Editing a nanobody against a DUF4157 domain-containing protein

The target was a DUF4157 domain-containing protein from Burkholderiaceae.

Target sequence: MKIRIHSIWRVVPVPVIVVRRLPGRVVGISLGPLVLVRHGYHDDWPTLVHELEHCKQFWRGGAVIHLVRYLADPKYRLRTEIEAYRAELAACPPAERKGRLYDSADALAFGYGLGVDARACRRLLRVPG

Starting nanobody sequence: QVQLVESGGGLVQAGGSLRLSCAASGFTFSGNRMWWYRQAPGKEREWVAAINASGSSTWYADSVKGRFTISRDNAKNTVYLQMNSLKPEDTAVYYCNVARRGAGGIYLDYWGQGTQVTVSA

Predicted structure:
């Protein structure tokens, strides 16, 4: 087990815990104030930025209250995932951003039970360039 | 559906070279980091190499640094592993891997069926 410390808002520490195994096919997950990631995947910066955005949402949203709202309210879930994907895309080198946008939009459209198509999600995730 | 198909494995003498290919489909290849793993008989699957989406950055396990080179061709949706100075301990099934966000935002991996590499003394 290896621990890396990242920061949100420049001052709040986020433990990123690098483990040898996680259950099933899981390679990374945000657990409120911290991130677990399987060894071999721990240095994909845009993906880490996505998880760090969820850590910010945890603190801004009242910790457990945020987690409950995420599970119970599809509109809150959509908004929080849009924020996380936009942060991911902004952290992405320009040469990789278009491909990442298309893949992220597919994940948003089909991974969260929200009934939004991929084209609409590409519009939601596009940032001024 | 995500599909990863490895090829290029085979039998090679120690000190020889082999080039593996992994053809990818079912996702936006150019937006994703790609990984190679290997699994020897009776051992746990281990990480070998990784390459970022553009191909500008590469990473290697200590056991293969200086001998293996990962590359990609985003026009062909293919990732490669050039293996030089092969040793008998490199004998394994080699797997191509991608990790993507799945249901509920959990980050999940996907694997090919693998290609066998056998290095004889």
């Amino acid at each position: 087990m290896k621990i890396r410390i990242h920061s949100i808002w420049r001052v709040v520490p986020v433990p990123v815990i690098v483990v040898r195994r996680l259950p099933g096919r899981v390679v990374g997950i945000s657990l409120g104030p911290l991130v677990l990631v399987r060894h071999g995947y721990h240095d994909d910066w845009p993906t880490l930025v996505h998880e760090l955005e969820h850590c910010k949402q945890f603190w801004r949203g009242g910790a457990v209250i945020h987690l409950v709202r995420y599970l119970a309210d599809p509109k809150y879930r959509l908004r929080t995932e849009i924020e996380a994907y936009r942060a991911e895309l902004a952290a992405c080198p320009p040469a990789e951003r278009k491909g990442r946008l298309y893949d992220s939009a597919d994940a948003l459209a089909f991974g969260y039970g929200l009934g939004v198509d991929a084209r609409a999600c590409r519009r939601l995730l596009r940032v001024p360039g | 559906q995500v599909q990863l198909v490895e090829s290029g494995g085979g039998l090679v003498q120690a000190g020889g070279s082999l080039r593996l290919s992994c053809a990818a489909s079912g996702f936006t290849f150019s937006g994703n980091r790609m990984w190679w793993y290997r699994q020897a008989p009776g051992k746990e699957r281990e990480w070998v190499a990784a390459i970022n989406a553009s191909g500008s950055s590469t990473w290697y396990a200590d056991s293969v640094k200086g001998r293996f080179t990962i590359s990609r061709d985003n026009a062909k949706n293919t990732v490669y592993l050039q293996m030089n100075s092969l040793k008998p301990e490199d004998t394994a099934v080699y797997y191509c891997n991608v990790a993507r966000r799945g249901a509920g935002g959990i980050y999940l991996d996907y694997w090919g069926q693998g290609t066998q590499v056998t290095v004889s003394a």

All structures and binding outcomes here were predicted by computation, and none was measured.

The first mutant was F27L/A53G. In the starting binder, F27 in CDR1 grazed target D103, and A53 in CDR2 rested against target E96. Predicted binding worsened, so the start remained the reference, the best design so far and the basis for new edits. L27 still grazed D103 and G53 made a backbone hydrogen bond to E96, while binder T28 lost contact with D103. Reduced packing may have been the cost, though neither edit was tested alone.

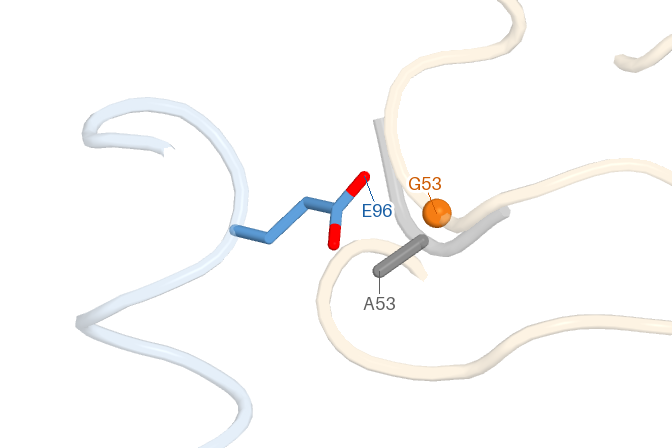
A53G beside target E96, with the old side chain in gray, the new in orange and the target in blue. Here and below, any dashes link polar atoms that lie close in one sampled model; the discussion ignores those that don't recur across predictions.

G31W replaced a CDR1 glycine that made a backbone hydrogen bond to target R100. Its effect on binding was evaluated, and the prediction was strongly unfavorable. The mutant could not be placed reliably on the target, so there were no contacts to explain the result.

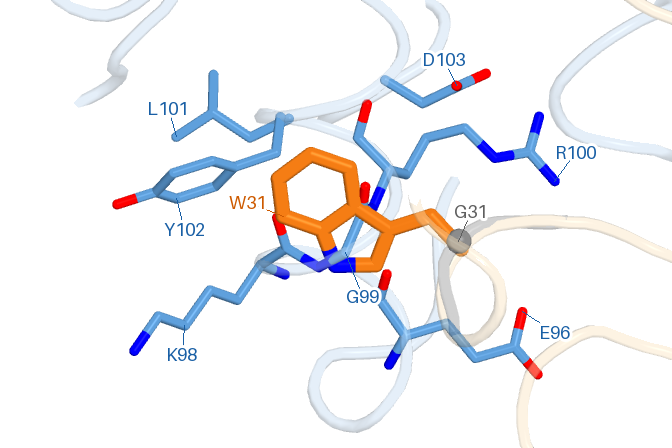
G31W laid onto the earlier design's pose, near target K98, G99, R100 and D103.

G31W/D109A paired the same edit with one in CDR3, where D109 bonded to target R25 through the backbone, touched target R25 and V27, and formed a salt bridge with target R38. Carrying both, the nanobody was predicted to bind more strongly, and it became the reference. W31 lay against target K98 and G99, while A109 kept the backbone pairing with R25 and gave up the salt bridge. Binder R33 gained a salt bridge to target E96, and binder T28 lost its packing. D109A thus rescued the tryptophan, perhaps by freeing the binder to settle differently.

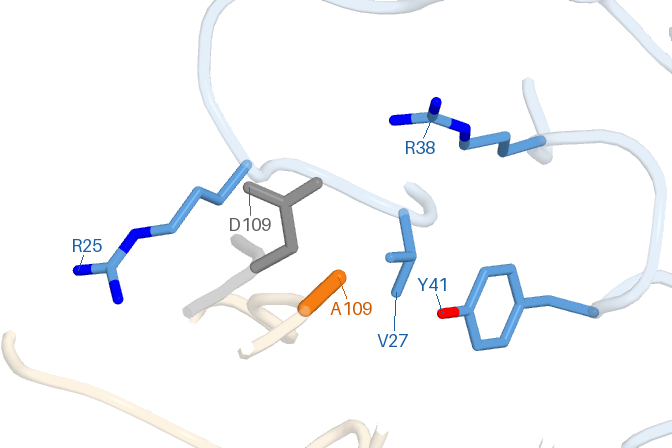
D109A with target R25, V27, R38 and Y41.

G102V/L108F changed two CDR3 residues: G102 brushed target A107, and L108 lay against target R25 and V26. Computed binding worsened sharply. V102 made only glancing contacts and F108 kept leucine's partners, while binder R33 and W59 lost contacts with target D43. The added bulk may have displaced the binder.

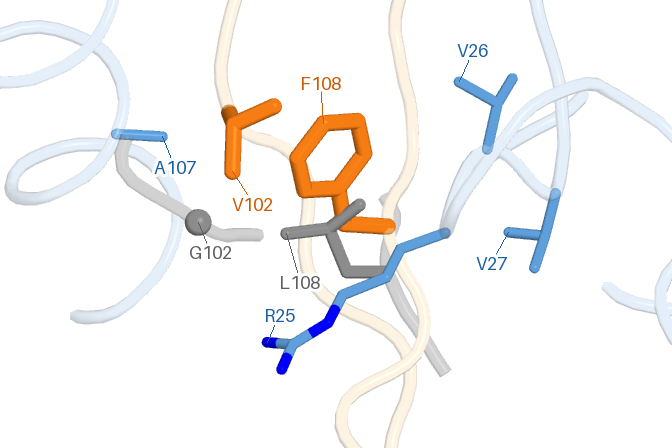
G102V/L108F with target R25, V26, V27 and A107.

G105W enlarged a CDR3 glycine that lightly touched target Y85, A107 and Y112. The computed call on binding was strongly unfavorable. W105 reached target S30, H54, L67 and Y70, with hydrogen bonds to the first two. These gains did not explain the result, though the loop may have needed glycine's flexibility.

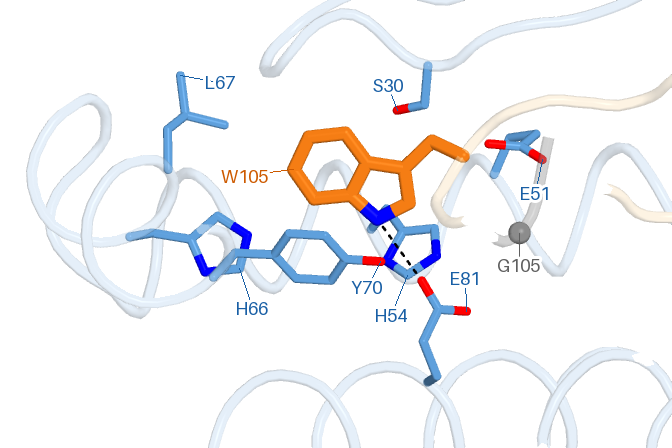
G105W with the old binder laid onto the new pose, near target S30, H54, L67 and Y70.

W31Y/A53K altered the tryptophan against target K98 and G99 and the alanine against target E96. With these edits, the nanobody was expected to bind far more weakly than the reference. No dependable arrangement of the complex emerged, so neither a contact nor a single edit could be blamed.

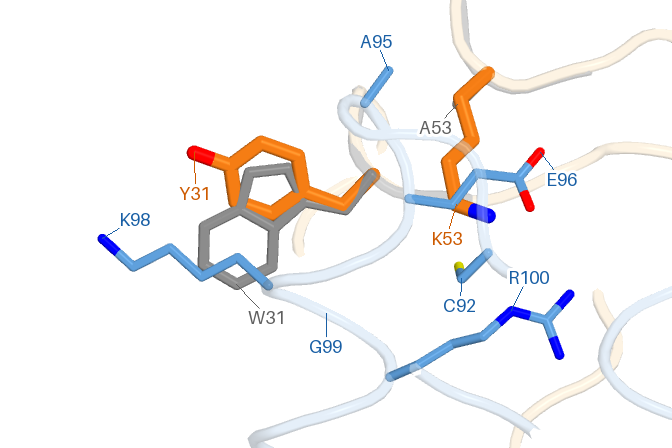
W31Y/A53K laid onto the earlier design's pose, near target A95, E96, K98 and G99.

W35V/W59K removed two tryptophans. W35 in CDR1 bonded to the backbone of target G40 and leaned on target Y41, while W59 in CDR2 touched target D43. Modelled binding worsened. V35 and K59 still met Y41 and D43, but position 35 lost its hydrogen bond. Binder R33 turned to G40 and Y41, abandoning salt bridges with target D44 and E96, which was plausibly a poor trade.

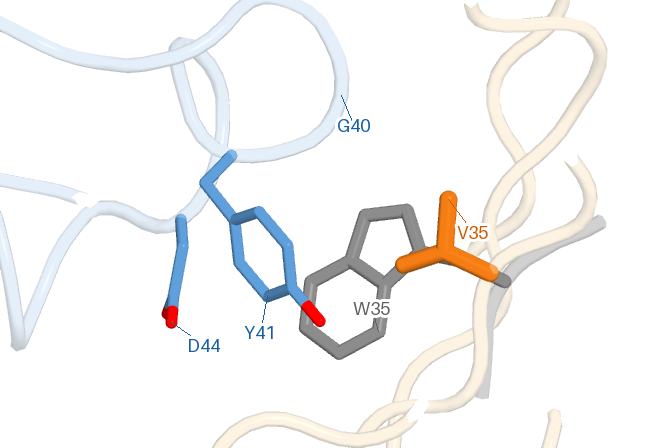
W35V with target G40, Y41 and D44.

W31G/Y107G stripped the ring lying on target K98 and G99 and a CDR3 ring lying on target V27 and T47. The predicted effect on binding was unfavorable. G31 only skimmed the target, G107 held on through backbone bonds to target V27 and G28, and binder R33 again lost its salt bridges. Backbone pairing apparently could not make up for these losses.

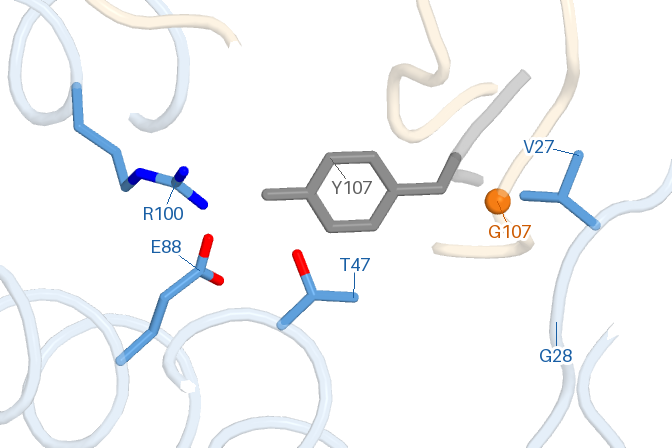
Y107G with target V27, G28, T47, E88 and R100.

Y107R changed only that tyrosine, which touched target V27 and T47 and paired with the V27 backbone. Carrying it, the nanobody was predicted to be a stronger binder, and it became the reference. R107 kept the pairing and added a salt bridge to target D44 and a hydrogen bond to T47. These polar contacts probably outweighed the nearby positive charge of target R100. Binder W47 also gained contact with target H42.

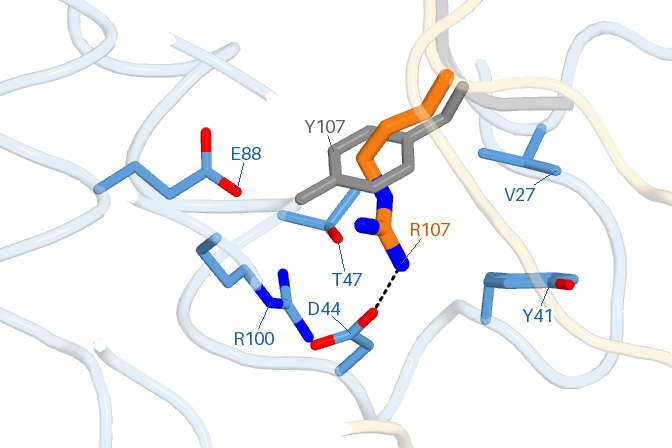
Y107R with target V27, D44, T47 and R100.

S30T/L108H edited a CDR1 serine at the edge of target A95 and the leucine against target R25 and V26. Predicted binding worsened. Both new residues kept the old partners, so the contacts offered no explanation. Histidine may have suited the nonpolar V26 less well than leucine did.

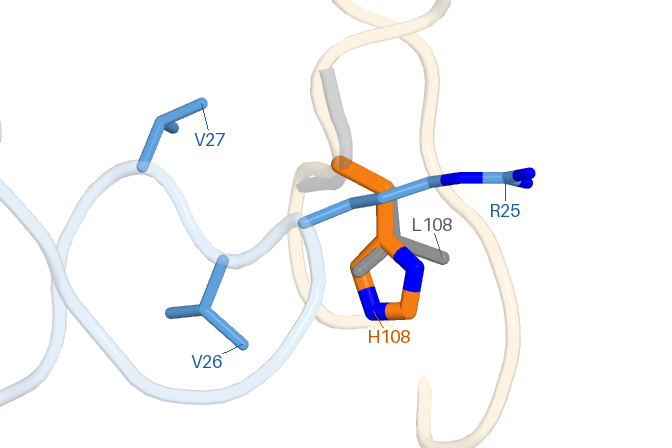
L108H with target R25, V26 and V27.

N32Y replaced a CDR1 asparagine that had no lasting target contact in the reference. The computed call on binding was favorable, and this mutant became the reference. Y32 lay against target G99 and D103, hydrogen bonding to D103 and to the G99 backbone. The longer side chain seemed to span a gap to this helix, offering both a ring and a hydroxyl.

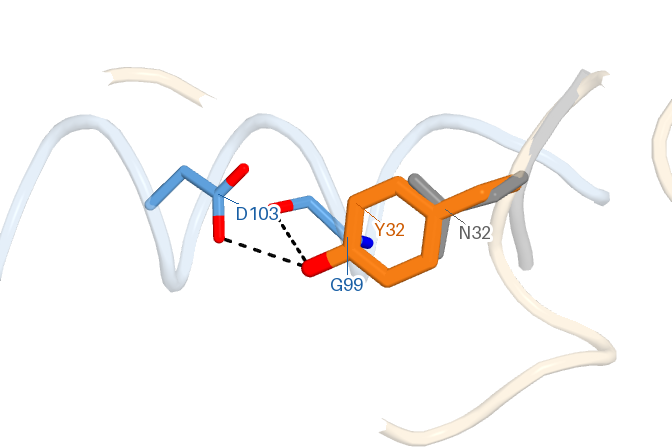
N32Y with target G99 and D103.

A53L/L108W enlarged two residues. A53 touched target A95 and E96, with a backbone bond to the latter, and L108 touched target R25 and V26. This nanobody was expected to be a much weaker binder than the reference. Both positions kept their partners, but that backbone bond disappeared and binder Y32 lost its hold on target G99. Extra bulk at either site may have pushed CDR1 out of place.

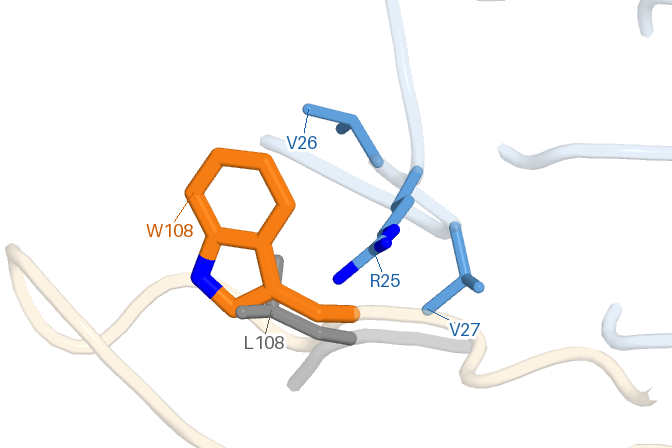
L108W with target R25, V26 and V27.

R107P removed the arginine that bonded to target D44 and T47 and to the backbone of target V27. Predicted binding held about level, and the reference kept R107. Proline retained the backbone pairing and rested against V27. That packing, with relief from repulsion by target R100, may have offset the lost polar bonds.

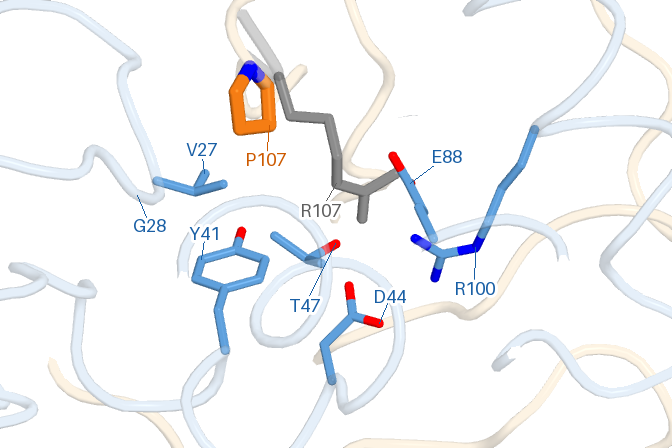
R107P with target V27, D44, T47 and R100.

Y32T/R107K changed the tyrosine on target G99 and D103 and the arginine on target D44 and T47. The modelled effect on binding was unfavorable. K107 preserved arginine's bonds and added a salt bridge to target E88, whereas T32 made no stable contact. Losing the tyrosine was the likelier cause, although the edits were not separated.

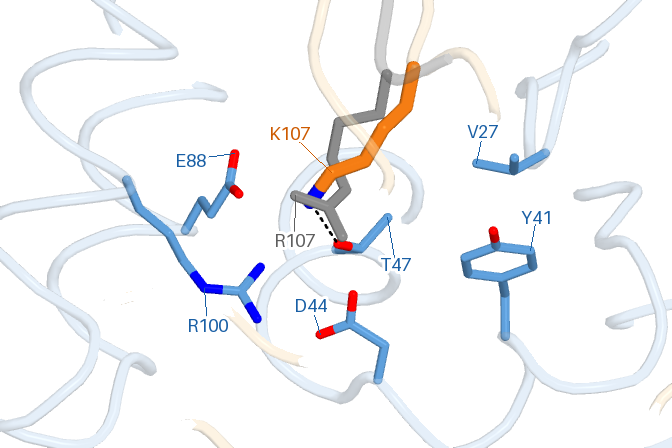
R107K with target V27, D44, T47 and E88.

A99I enlarged a CDR3 alanine seated against target Y41. Carrying it, the nanobody was predicted to bind far more weakly than the reference. I99 still touched Y41, and binder R107 gained contacts, but binder Y37, R101 and G105 lost interactions with target R38, D103 and Y85, respectively. The branched side chain probably acted as a wedge where a methyl group had fitted.

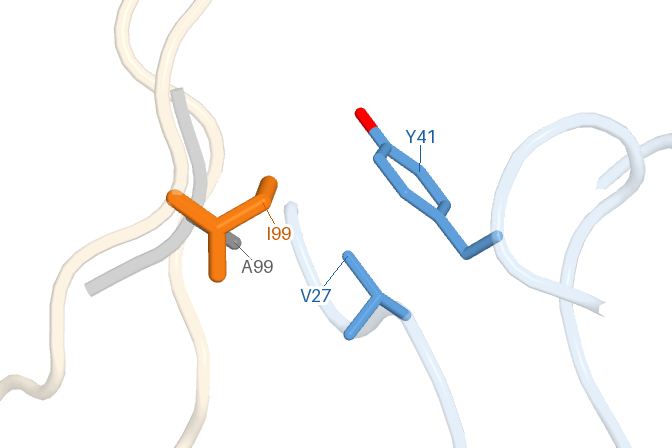
A99I with target V27 and Y41.

W31K replaced the tryptophan, which by now covered target K98, G99 and Y102. Computed binding worsened greatly. K31 touched only G99, and although CDR3 gained contacts, binder R33, Y37 and W47 each lost some. A flexible, positive side chain was probably a poor substitute for a broad ring beside target K98.

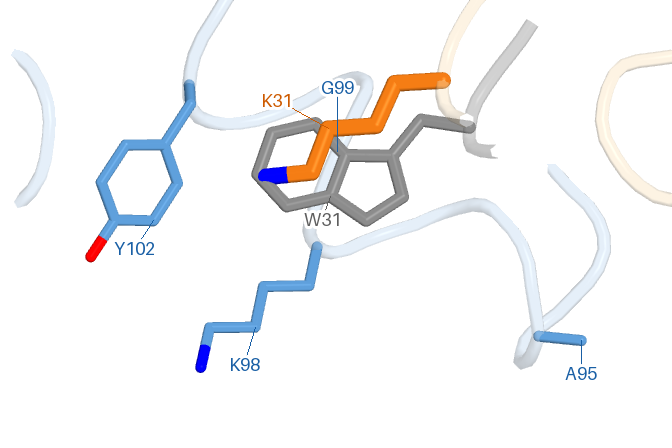
W31K with target A95, K98, G99 and Y102.

Y110P changed a CDR3 tyrosine that only brushed target R25. The predicted call on binding was strongly unfavorable. P110 made fuller contact with R25, but the binder's framework residues Y37 and W47 lost contacts with target R38, H39 and H42. Proline's restricted backbone may have reshaped the base of the loop and tilted the binder.

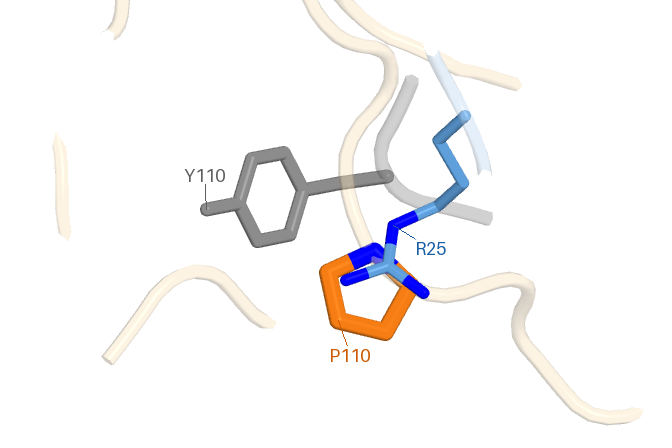
Y110P with the old binder laid onto the new pose, beside target R25.

The best design overall carried G31W/N32Y/Y107R/D109A. It was predicted to bind far better than the start, and its interface was modelled with confidence.

Final nanobody sequence: QVQLVESGGGLVQAGGSLRLSCAASGFTFSWYRMWWYRQAPGKEREWVAAINASGSSTWYADSVKGRFTISRDNAKNTVYLQMNSLKPEDTAVYYCNVARRGAGGIRLAYWGQGTQVTVSA

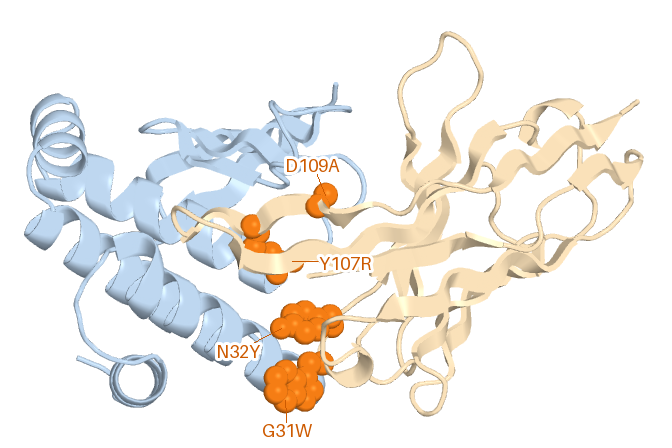
The whole final complex, with the target in pale blue, the binder in pale orange and the side chains that differ from the start as orange spheres.

The predictions favored aromatic side chains in CDR1 against the target helix from K98 to D103: tyrosine at binder position 32, and tryptophan at 31 when accompanied by alanine at 109. In CDR3 they favored backbone pairing from positions 107 and 109 to target V27 and R25, with leucine between them at 108. Position 107 did best with arginine reaching target D44 and T47, or about equally with proline against V27. Around these sites, binder R33, R100 and R101 met the target's acidic E96, D103 and E88, while binder W35, Y37 and W47 held the target stretch from R38 to H42.

The predictions also favored keeping binder A99 and G105 small, and avoiding lysine at 31 and proline at 110. Changes at 53, 102 and 108, and removal of W35 and W59, fared poorly too, though these were seen only in paired edits. Added local contact was not enough for better predicted binding, particularly when contacts elsewhere on the interface were lost.